Changing a minibinder against phosphomevalonate kinase

Our target is phosphomevalonate kinase from Lophotrochozoa.

Target sequence: MSTPKTIIILSGKRKSGKDFVASLLQEKLDPNRCAILRLSYPLKSQYSKDHGLDLEKLLDASDFKELYRADMIRWGEEKRNQDPMYFIRAISSEPGAEKPIWVVSDARRRSDMDCLHQLFPNIILSLRIHAEEIVRRERGWQFVHGVDDAESECGLDGYNSFDHHLENDGDVNKLNDVIDNILRSHHLLS

Starting binder: MILTDEQREAAEELLKESQAEWDRLKAEEAATGGDDPKLKAQIEFVEDMLAFLNDLLEEDDEEKKQ

Modelled complex:
């Protein structure tokens, strides 16, 4: 299985700008050498592998998808019950995981961080992206039940072991400079 | 990813189903004291599903604005 040379973990509230930062990192680190991966990608790929289905069939409006919705939820519950690291371990099998640099753009809970550090010791650079709620609302943030009140969104609010904290207030030049300095200090840019 | 209208509706329905499952599991967690590792694992998966579906719907919204 692939093991990269560096994993950059991005964490932050919805609409904090994580995806924008991920894109900046990939551009600065060369898209041929840097993949953006999500912890959520293996949900689709592993369910499809185990059941011969893909996302298109789950989203198809046919009778077929109704049969598989309840099965997908139960399947995923059982996978996590048997192995809490199952889906995080599966990111090594995603397209792009062969590249030497990974940007994991959606770590959300303490167990995500713990699993990533356990599976990939000593190669993690972790960044927390912060934006004020008023800024996030200007970017279209609206409360979603089961997302914004879940551990997957709130669970890292008190996590104090991020290597760097970045403020994303909308000043792109400032954000670029901060990212460049971080990458240089870790010898990822010249 | 751009979704067809039918795919969008299906994703919204699956989101609602997952929200209902999350509510059920959270109620069970509250009733049983919150120490069951199996229940915790089930909650974490449903939260991953919710995050995935919400990201999918947000990506569709952003793509259709362009």
């Amino acid at each position: 299985m692939s093991t990269p040379k560096t994993i950059i973990i991005l964490s932050g509230k919805r609409k904090s700008g994580k995806d924008f930062v991920a894109s900046l990192l990939q551009e600065k680190l060369d898209p041929n050498r840097c993949a953006i991966l999500r912890l959520s990608y293996p949900l689709k790929s592993q369910y499809s592998k185990d059941h011969g289905l893909d996302l298109e069939k789950l989203l198809d409006a046919s009778d077929f998808k109704e049969l598989y919705r309840a099965d997908m939820i139960r399947w995923g519950e059982e996978k996590r019950n048997q192995d809490p690291m199952y889906f995080i371990r599966a990111i090594s099998s995603e397209p792009g995981a062969e590249k030497p640099i990974w940007v994991v753009s959606d770590a959300r809970r303490r167990s995500d961080m713990d699993c990533l550090h356990q599976l990939f010791p000593n190669i993690i650079l972790s960044l927390r992206i912060h934006a004020e709620e008023i800024v996030r609302r200007e970017r279209g943030w609206q409360f979603v039940h089961g997302v914004d009140d879940a551990e997957s969104e709130c669970g890292l609010d008190g996590y104090n072991s991020f290597d760097h904290h970045l403020e994303n207030d909308g000043d792109v030049n400032k954000l670029n400079d901060v990212i460049d300095n971080i990458l240089r200090s870790h010898h990822l840019l010249s | 990813m751009i979704l067809t209208d039918e795919q969008r509706e299906a994703a919204e329905e699956l989101l609602k189903e997952s929200q209902a499952e999350w509510d059920r599991l959270k109620a069970e967690e509250a009733a049983t004291g919150g120490d069951d590792p199996k229940l915790k694992a089930q909650i974490e998966f449903v939260e991953d599903m919710l995050a995935f579906l919400n990201d999918l719907l947000e990506e569709d919204d952003e793509e259709k604005k362009q």

Every structure and outcome here is a computed prediction, and none has been tested at the bench.

1. We begin with Q19R, K38F and E58R together. The bottom line is much poorer predicted binding. In the starting binder, Q19 on helix 1 hydrogen-bonds to the backbone of target H145. On helix 2, K38 rests against target N81, and E58 forms a salt bridge with target R14. Reversing that last charge could turn attraction into repulsion, but the new design cannot be placed reliably on the target, and we cannot single out one change. The starting binder remains our parent sequence.

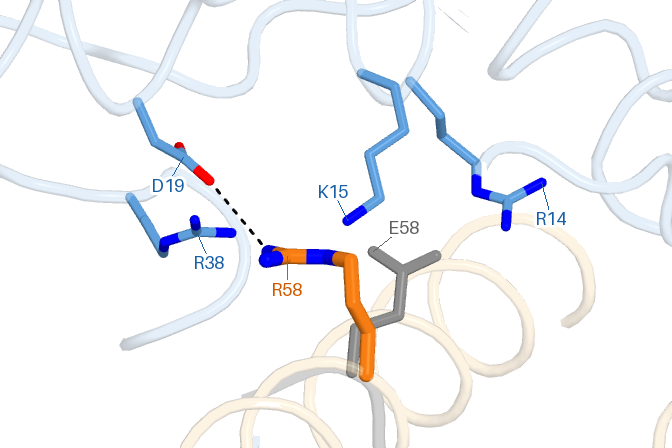
E58R is shown near target R14, K15, D19 and R38, with the old side chain gray, the new one orange and target residues blue. Here and below, any dashes link polar atoms that lie close in one sampled model; the discussion ignores those that don't recur across predictions.

2. Next comes L14W, on helix 1. Applied to this binder, it is predicted to be neutral for binding. The leucine touches target R69, and the larger tryptophan keeps that contact while reaching target L58, L59 and M72. An aromatic ring suits such a greasy patch, yet the broader contact brings no clear gain, so we keep the parent sequence.

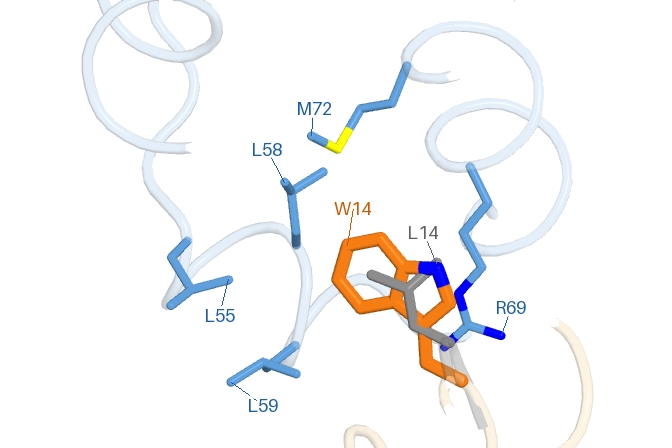
L14W is shown with target L55, L58, L59, R69 and M72.

3. Now take E44D, on helix 2. The predicted verdict is that binding holds steady. The glutamate forms a salt bridge with target R80 and a backbone hydrogen bond to target R109. The shorter aspartate loses both, though it still touches R80, and sits near the like charge of target E151. Binder E47 also loses its bridge to R109, while binder K40 gains one to E151, which may partly compensate. The parent sequence stays.

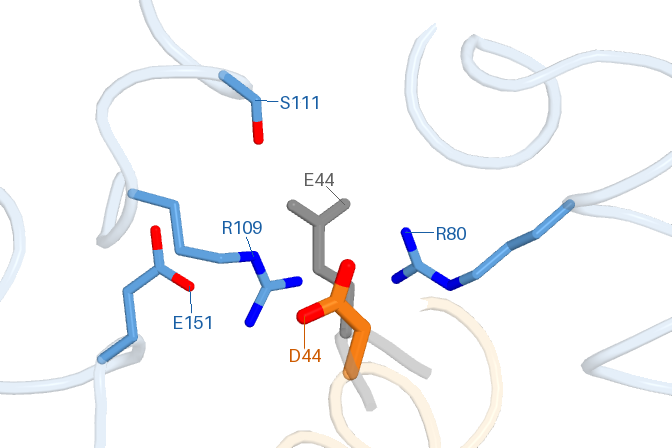
E44D is shown with target R80, R109, S111 and E151.

4. Once we make A41N, also on helix 2, the modelled interaction is about as strong as before. The alanine lies against target R80 and N81. Asparagine keeps those neighbours and adds target P84, and binder E44 picks up a hydrogen bond to target S111. There seems to be room for a larger, polar side chain here, but no reward for it, and we leave the change behind.

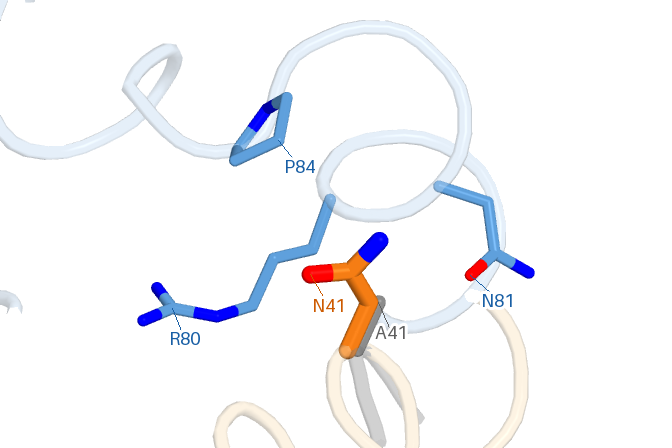
A41N is shown with target R80, N81 and P84.

5. What about F45E? This design is expected to bind much like the parent sequence. The phenylalanine, in the middle of helix 2, nestles among target L43, I73, G76, E77, R80 and F87. Glutamate retains I73 and G76 and forms a salt bridge with R80. You might expect the loss of the ring to cost something, and perhaps the new charge pair makes up for it. We keep F45.

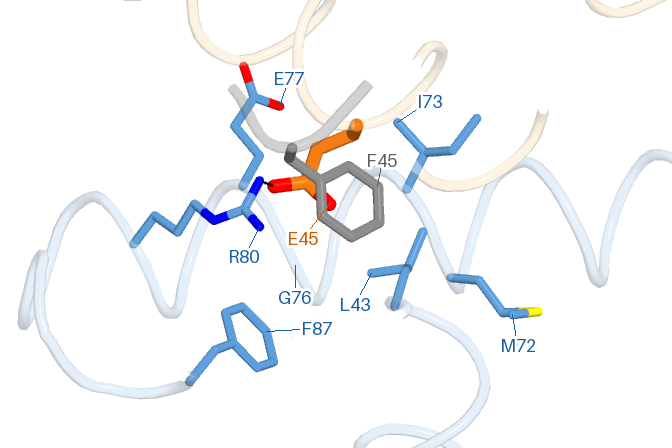
F45E is shown with target L43, M72, I73, G76, E77, R80 and F87.

6. When F45Y is introduced instead, predicted binding is essentially unchanged. Tyrosine keeps the ring against target L43, I73 and G76 and adds a hydrogen bond to the backbone of target M72, while the contacts with E77, R80 and F87 fall away. In this background, then, the site appears to accept quite different side chains. Our parent sequence is still the starting binder.

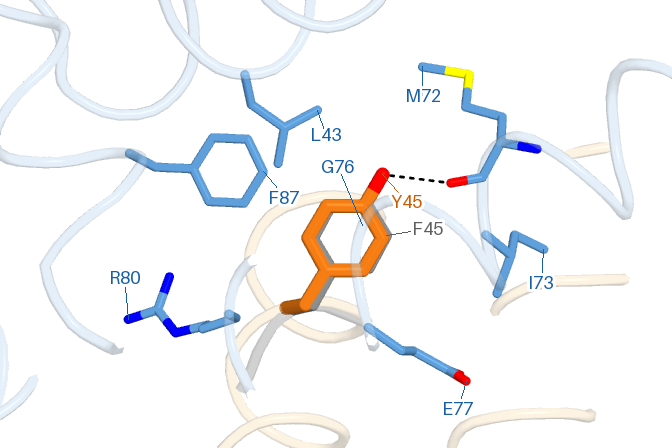
F45Y is shown with target L43, M72, I73, G76, E77, R80 and F87.

7. Here we combine L14W, S18E and E44D. The bottom line is improved predicted binding, with the binder shifting on the target. On helix 1, W14 lies against target L58, L59 and K65, where the leucine met R69. S18 only grazed target I73, but E18 forms a salt bridge with R69. On helix 2, D44 bridges to target R109 in place of R80, and binder K40 pairs with target E151. Since L14W and E44D were each neutral alone, it is tempting to credit S18E, but the changes may depend on each other in the new pose. All three go into the new parent sequence.

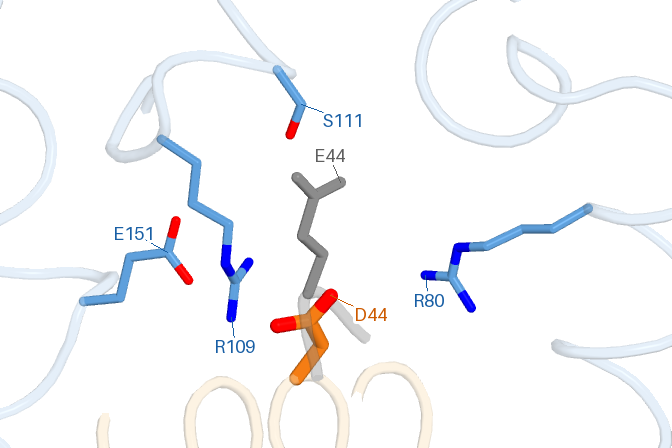
E44D is shown with target R80, R109, S111 and E151.

8. Applied to that parent sequence, Q7E, E21R and F45H are together predicted to be detrimental. On helix 1, position 7 still touches target L59, and position 21 makes little contact with either side chain. F45 had been sitting against target P42, R69, M72 and I73. The more polar histidine hydrogen-bonds to target R80 and the backbone of M72. Meanwhile, binder E18 and K40 lose their salt bridges to target R69 and E151. Those losses may outweigh the new bonds, though we cannot say which change causes them. We drop all three.

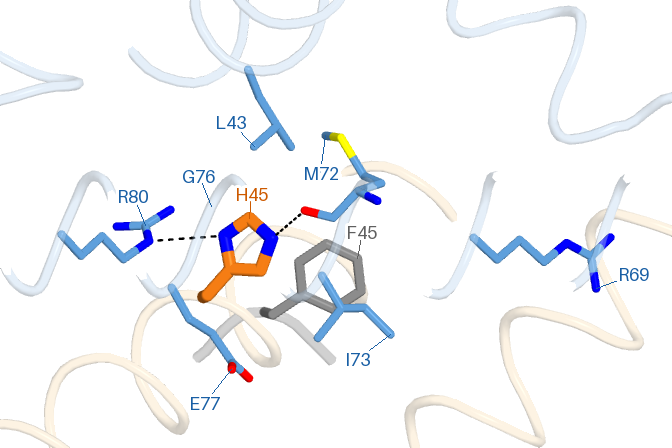
F45H is shown with target L43, R69, M72, I73, G76, E77 and R80.

9. We move along helix 2 to F52Y and L57R. The computed verdict is improved binding. F52 touched target L43 and L55, whereas Y52 touches L43 and K44. Its hydroxyl may suit a spot where greasy and charged side chains meet. L57 had no lasting target contact, and R57 merely brushes target V144. These modest differences do not really explain the gain or tell us which change supplies it. We carry both forward.

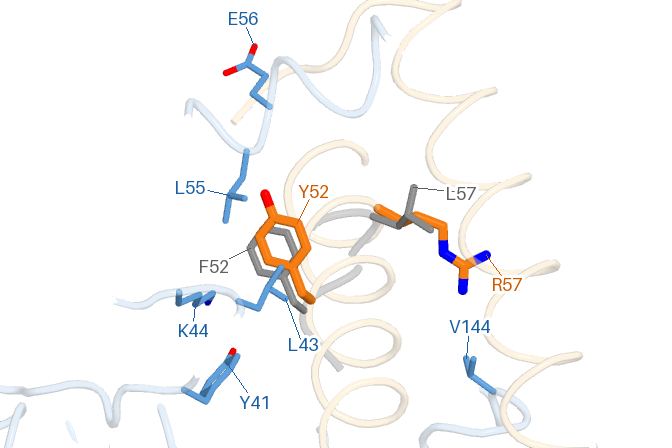
F52Y and L57R are shown with target Y41, L43, K44, L55, E56 and V144.

10. Once K38L and N54G are made, both on helix 2, the predicted interaction is severely undermined. In the parent sequence, K38 only skims target E77, and N54 rests on target V144. With the changes, no dependable bound arrangement emerges. Glycine removes the side chain that met V144 and tends to destabilize helices. But this is also another large loss in a design that puts a hydrophobic residue at position 38, so either change could be responsible. Neither is kept.

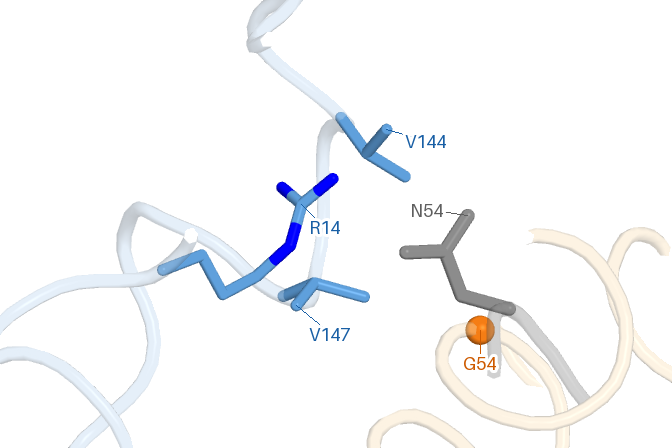
N54G is shown with target R14, V144 and V147.

11. As for Q19E with D44N, this design is expected to bind more loosely. Binder Q19 lies against target H145 and hydrogen-bonds to its backbone. Glutamate, which lacks the amide's hydrogen bond donor, hardly reaches H145. N44 keeps the backbone hydrogen bond to target R109 but, being uncharged, loses the salt bridge that D44 made. Each swap between amide and acid removes a polar interaction, and either could matter. We stay with the parent sequence.

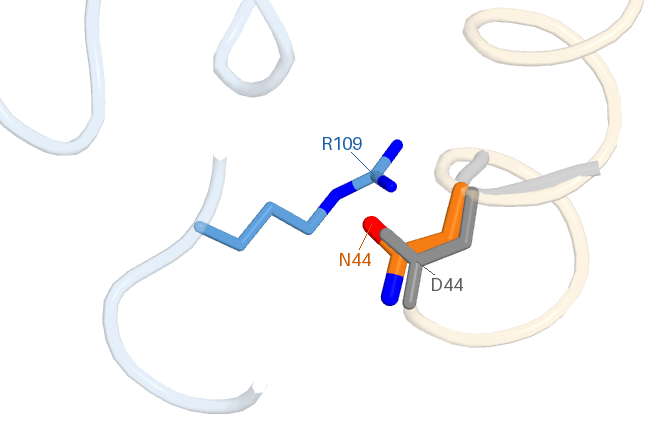
D44N is shown with target R109.

12. When A11L and A51E are introduced, predicted binding is greatly weakened. On helix 1, L11 makes fuller contact with target L59 than the alanine did. On helix 2, A51 was only just within reach of target R108 and V147, and E51 forms a salt bridge with R108. Both look like sensible additions, so the contacts do not account for this result. We discard the pair.

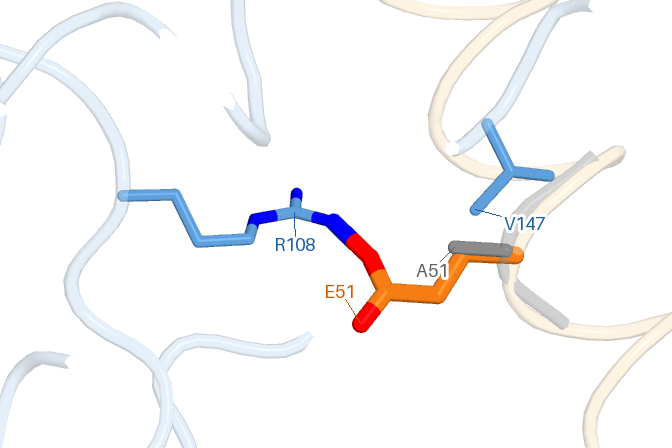
A51E is shown with target R108 and V147.

13. Now we try A51R alone. The bottom line is better predicted binding. Where alanine made almost no contact, arginine lies along target Y41 and R108. It hydrogen-bonds to target S152, at both side chain and backbone, and forms a salt bridge with target E153, while its own backbone bonds to Y41. Notice that it also comes close to the positive charges of target R14 and R108. The likely reading is that a long hydrogen bond donor reaches enough partners to outweigh that repulsion. A51R joins the parent sequence.

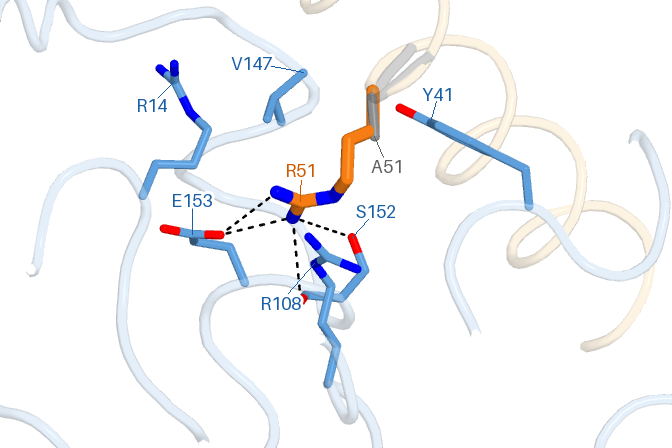
A51R is shown with target R14, Y41, R108, V147, S152 and E153.

14. Applied to this binder, E18I is predicted to be detrimental. The glutamate's salt bridge with target R69 disappears, and isoleucine only grazes target I73. Elsewhere on helix 1, Q7, A11 and W14 lose contact with target D60, L59 and K65 respectively, and W14 now meets R69. This single change supports the idea that an acid at position 18 helps hold the helix in place. We keep E18.

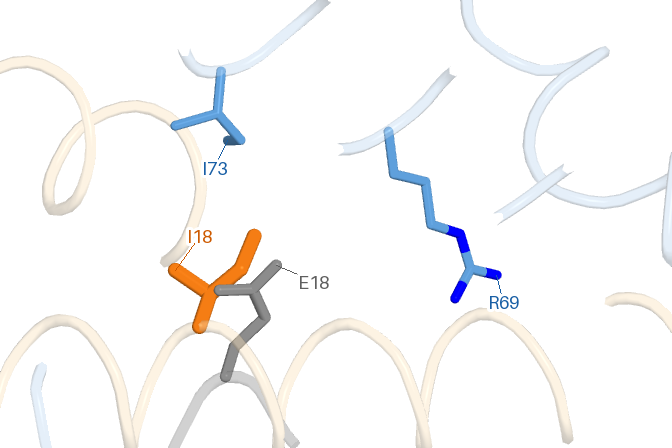
E18I is shown with target R69 and I73.

15. We turn to Q7L and Q19H, both on helix 1. The predicted verdict is much worse binding. Q7 touches target L59 and hydrogen-bonds to target D60. Leucine lies against target E56 and L59 but cannot make that bond. H19 keeps the hydrogen bond to the backbone of target H145, yet neither it nor binder D23 sits snugly against that residue any longer. Loosening the helix at both places may explain the loss, though we cannot separate the changes. The parent sequence stands.

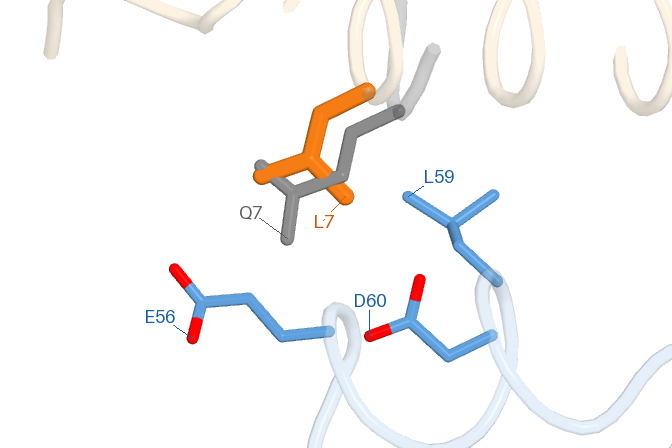
Q7L is shown with target E56, L59 and D60.

The best overall is therefore design 13, which carries L14W, S18E, E44D, A51R, F52Y and L57R. Its interface is modelled with confidence, and it is predicted to bind far better than the starting binder.

Final binder: MILTDEQREAAEEWLKEEQAEWDRLKAEEAATGGDDPKLKAQIDFVEDMLRYLNDLREEDDEEKKQ

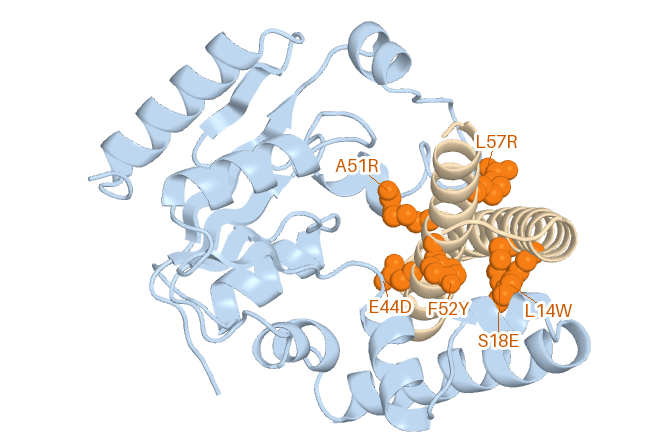
The whole final complex is shown with the target pale blue, the binder pale orange and the side chains that differ from the start as orange spheres.

So what does this target want? On binder helix 1, the predictions favor an acid at 18, facing target R69. The best design pairs it with tryptophan at 14, against target L58, L59 and K65, although that tryptophan gains nothing alone. It also retains Q7 at target D60, and Q19, W22 and D23 around the target's H145 loop. Every design that replaces Q7 or Q19 fares worse, though always with other changes present.

On helix 2, the clearest predicted preference is arginine at 51, reaching target Y41, S152 and E153. The best design also gathers acids at 44, 47 and 48 around target R109, and sets E58 against target R14 and K15. Binder F45 covers target L43, M72 and I73, though that position tolerates glutamate or tyrosine in the starting background. Y52, beside target Y41 and K44, and R57 are supported only as a pair.

The predictions argue against trading the acid at 18 for isoleucine. On the weaker evidence of combined changes, they also discourage neutralizing D44, reversing the charge of E58, and placing a hydrophobic residue at 38, histidine at 45, glycine at 54, or leucine at 11 together with glutamate at 51.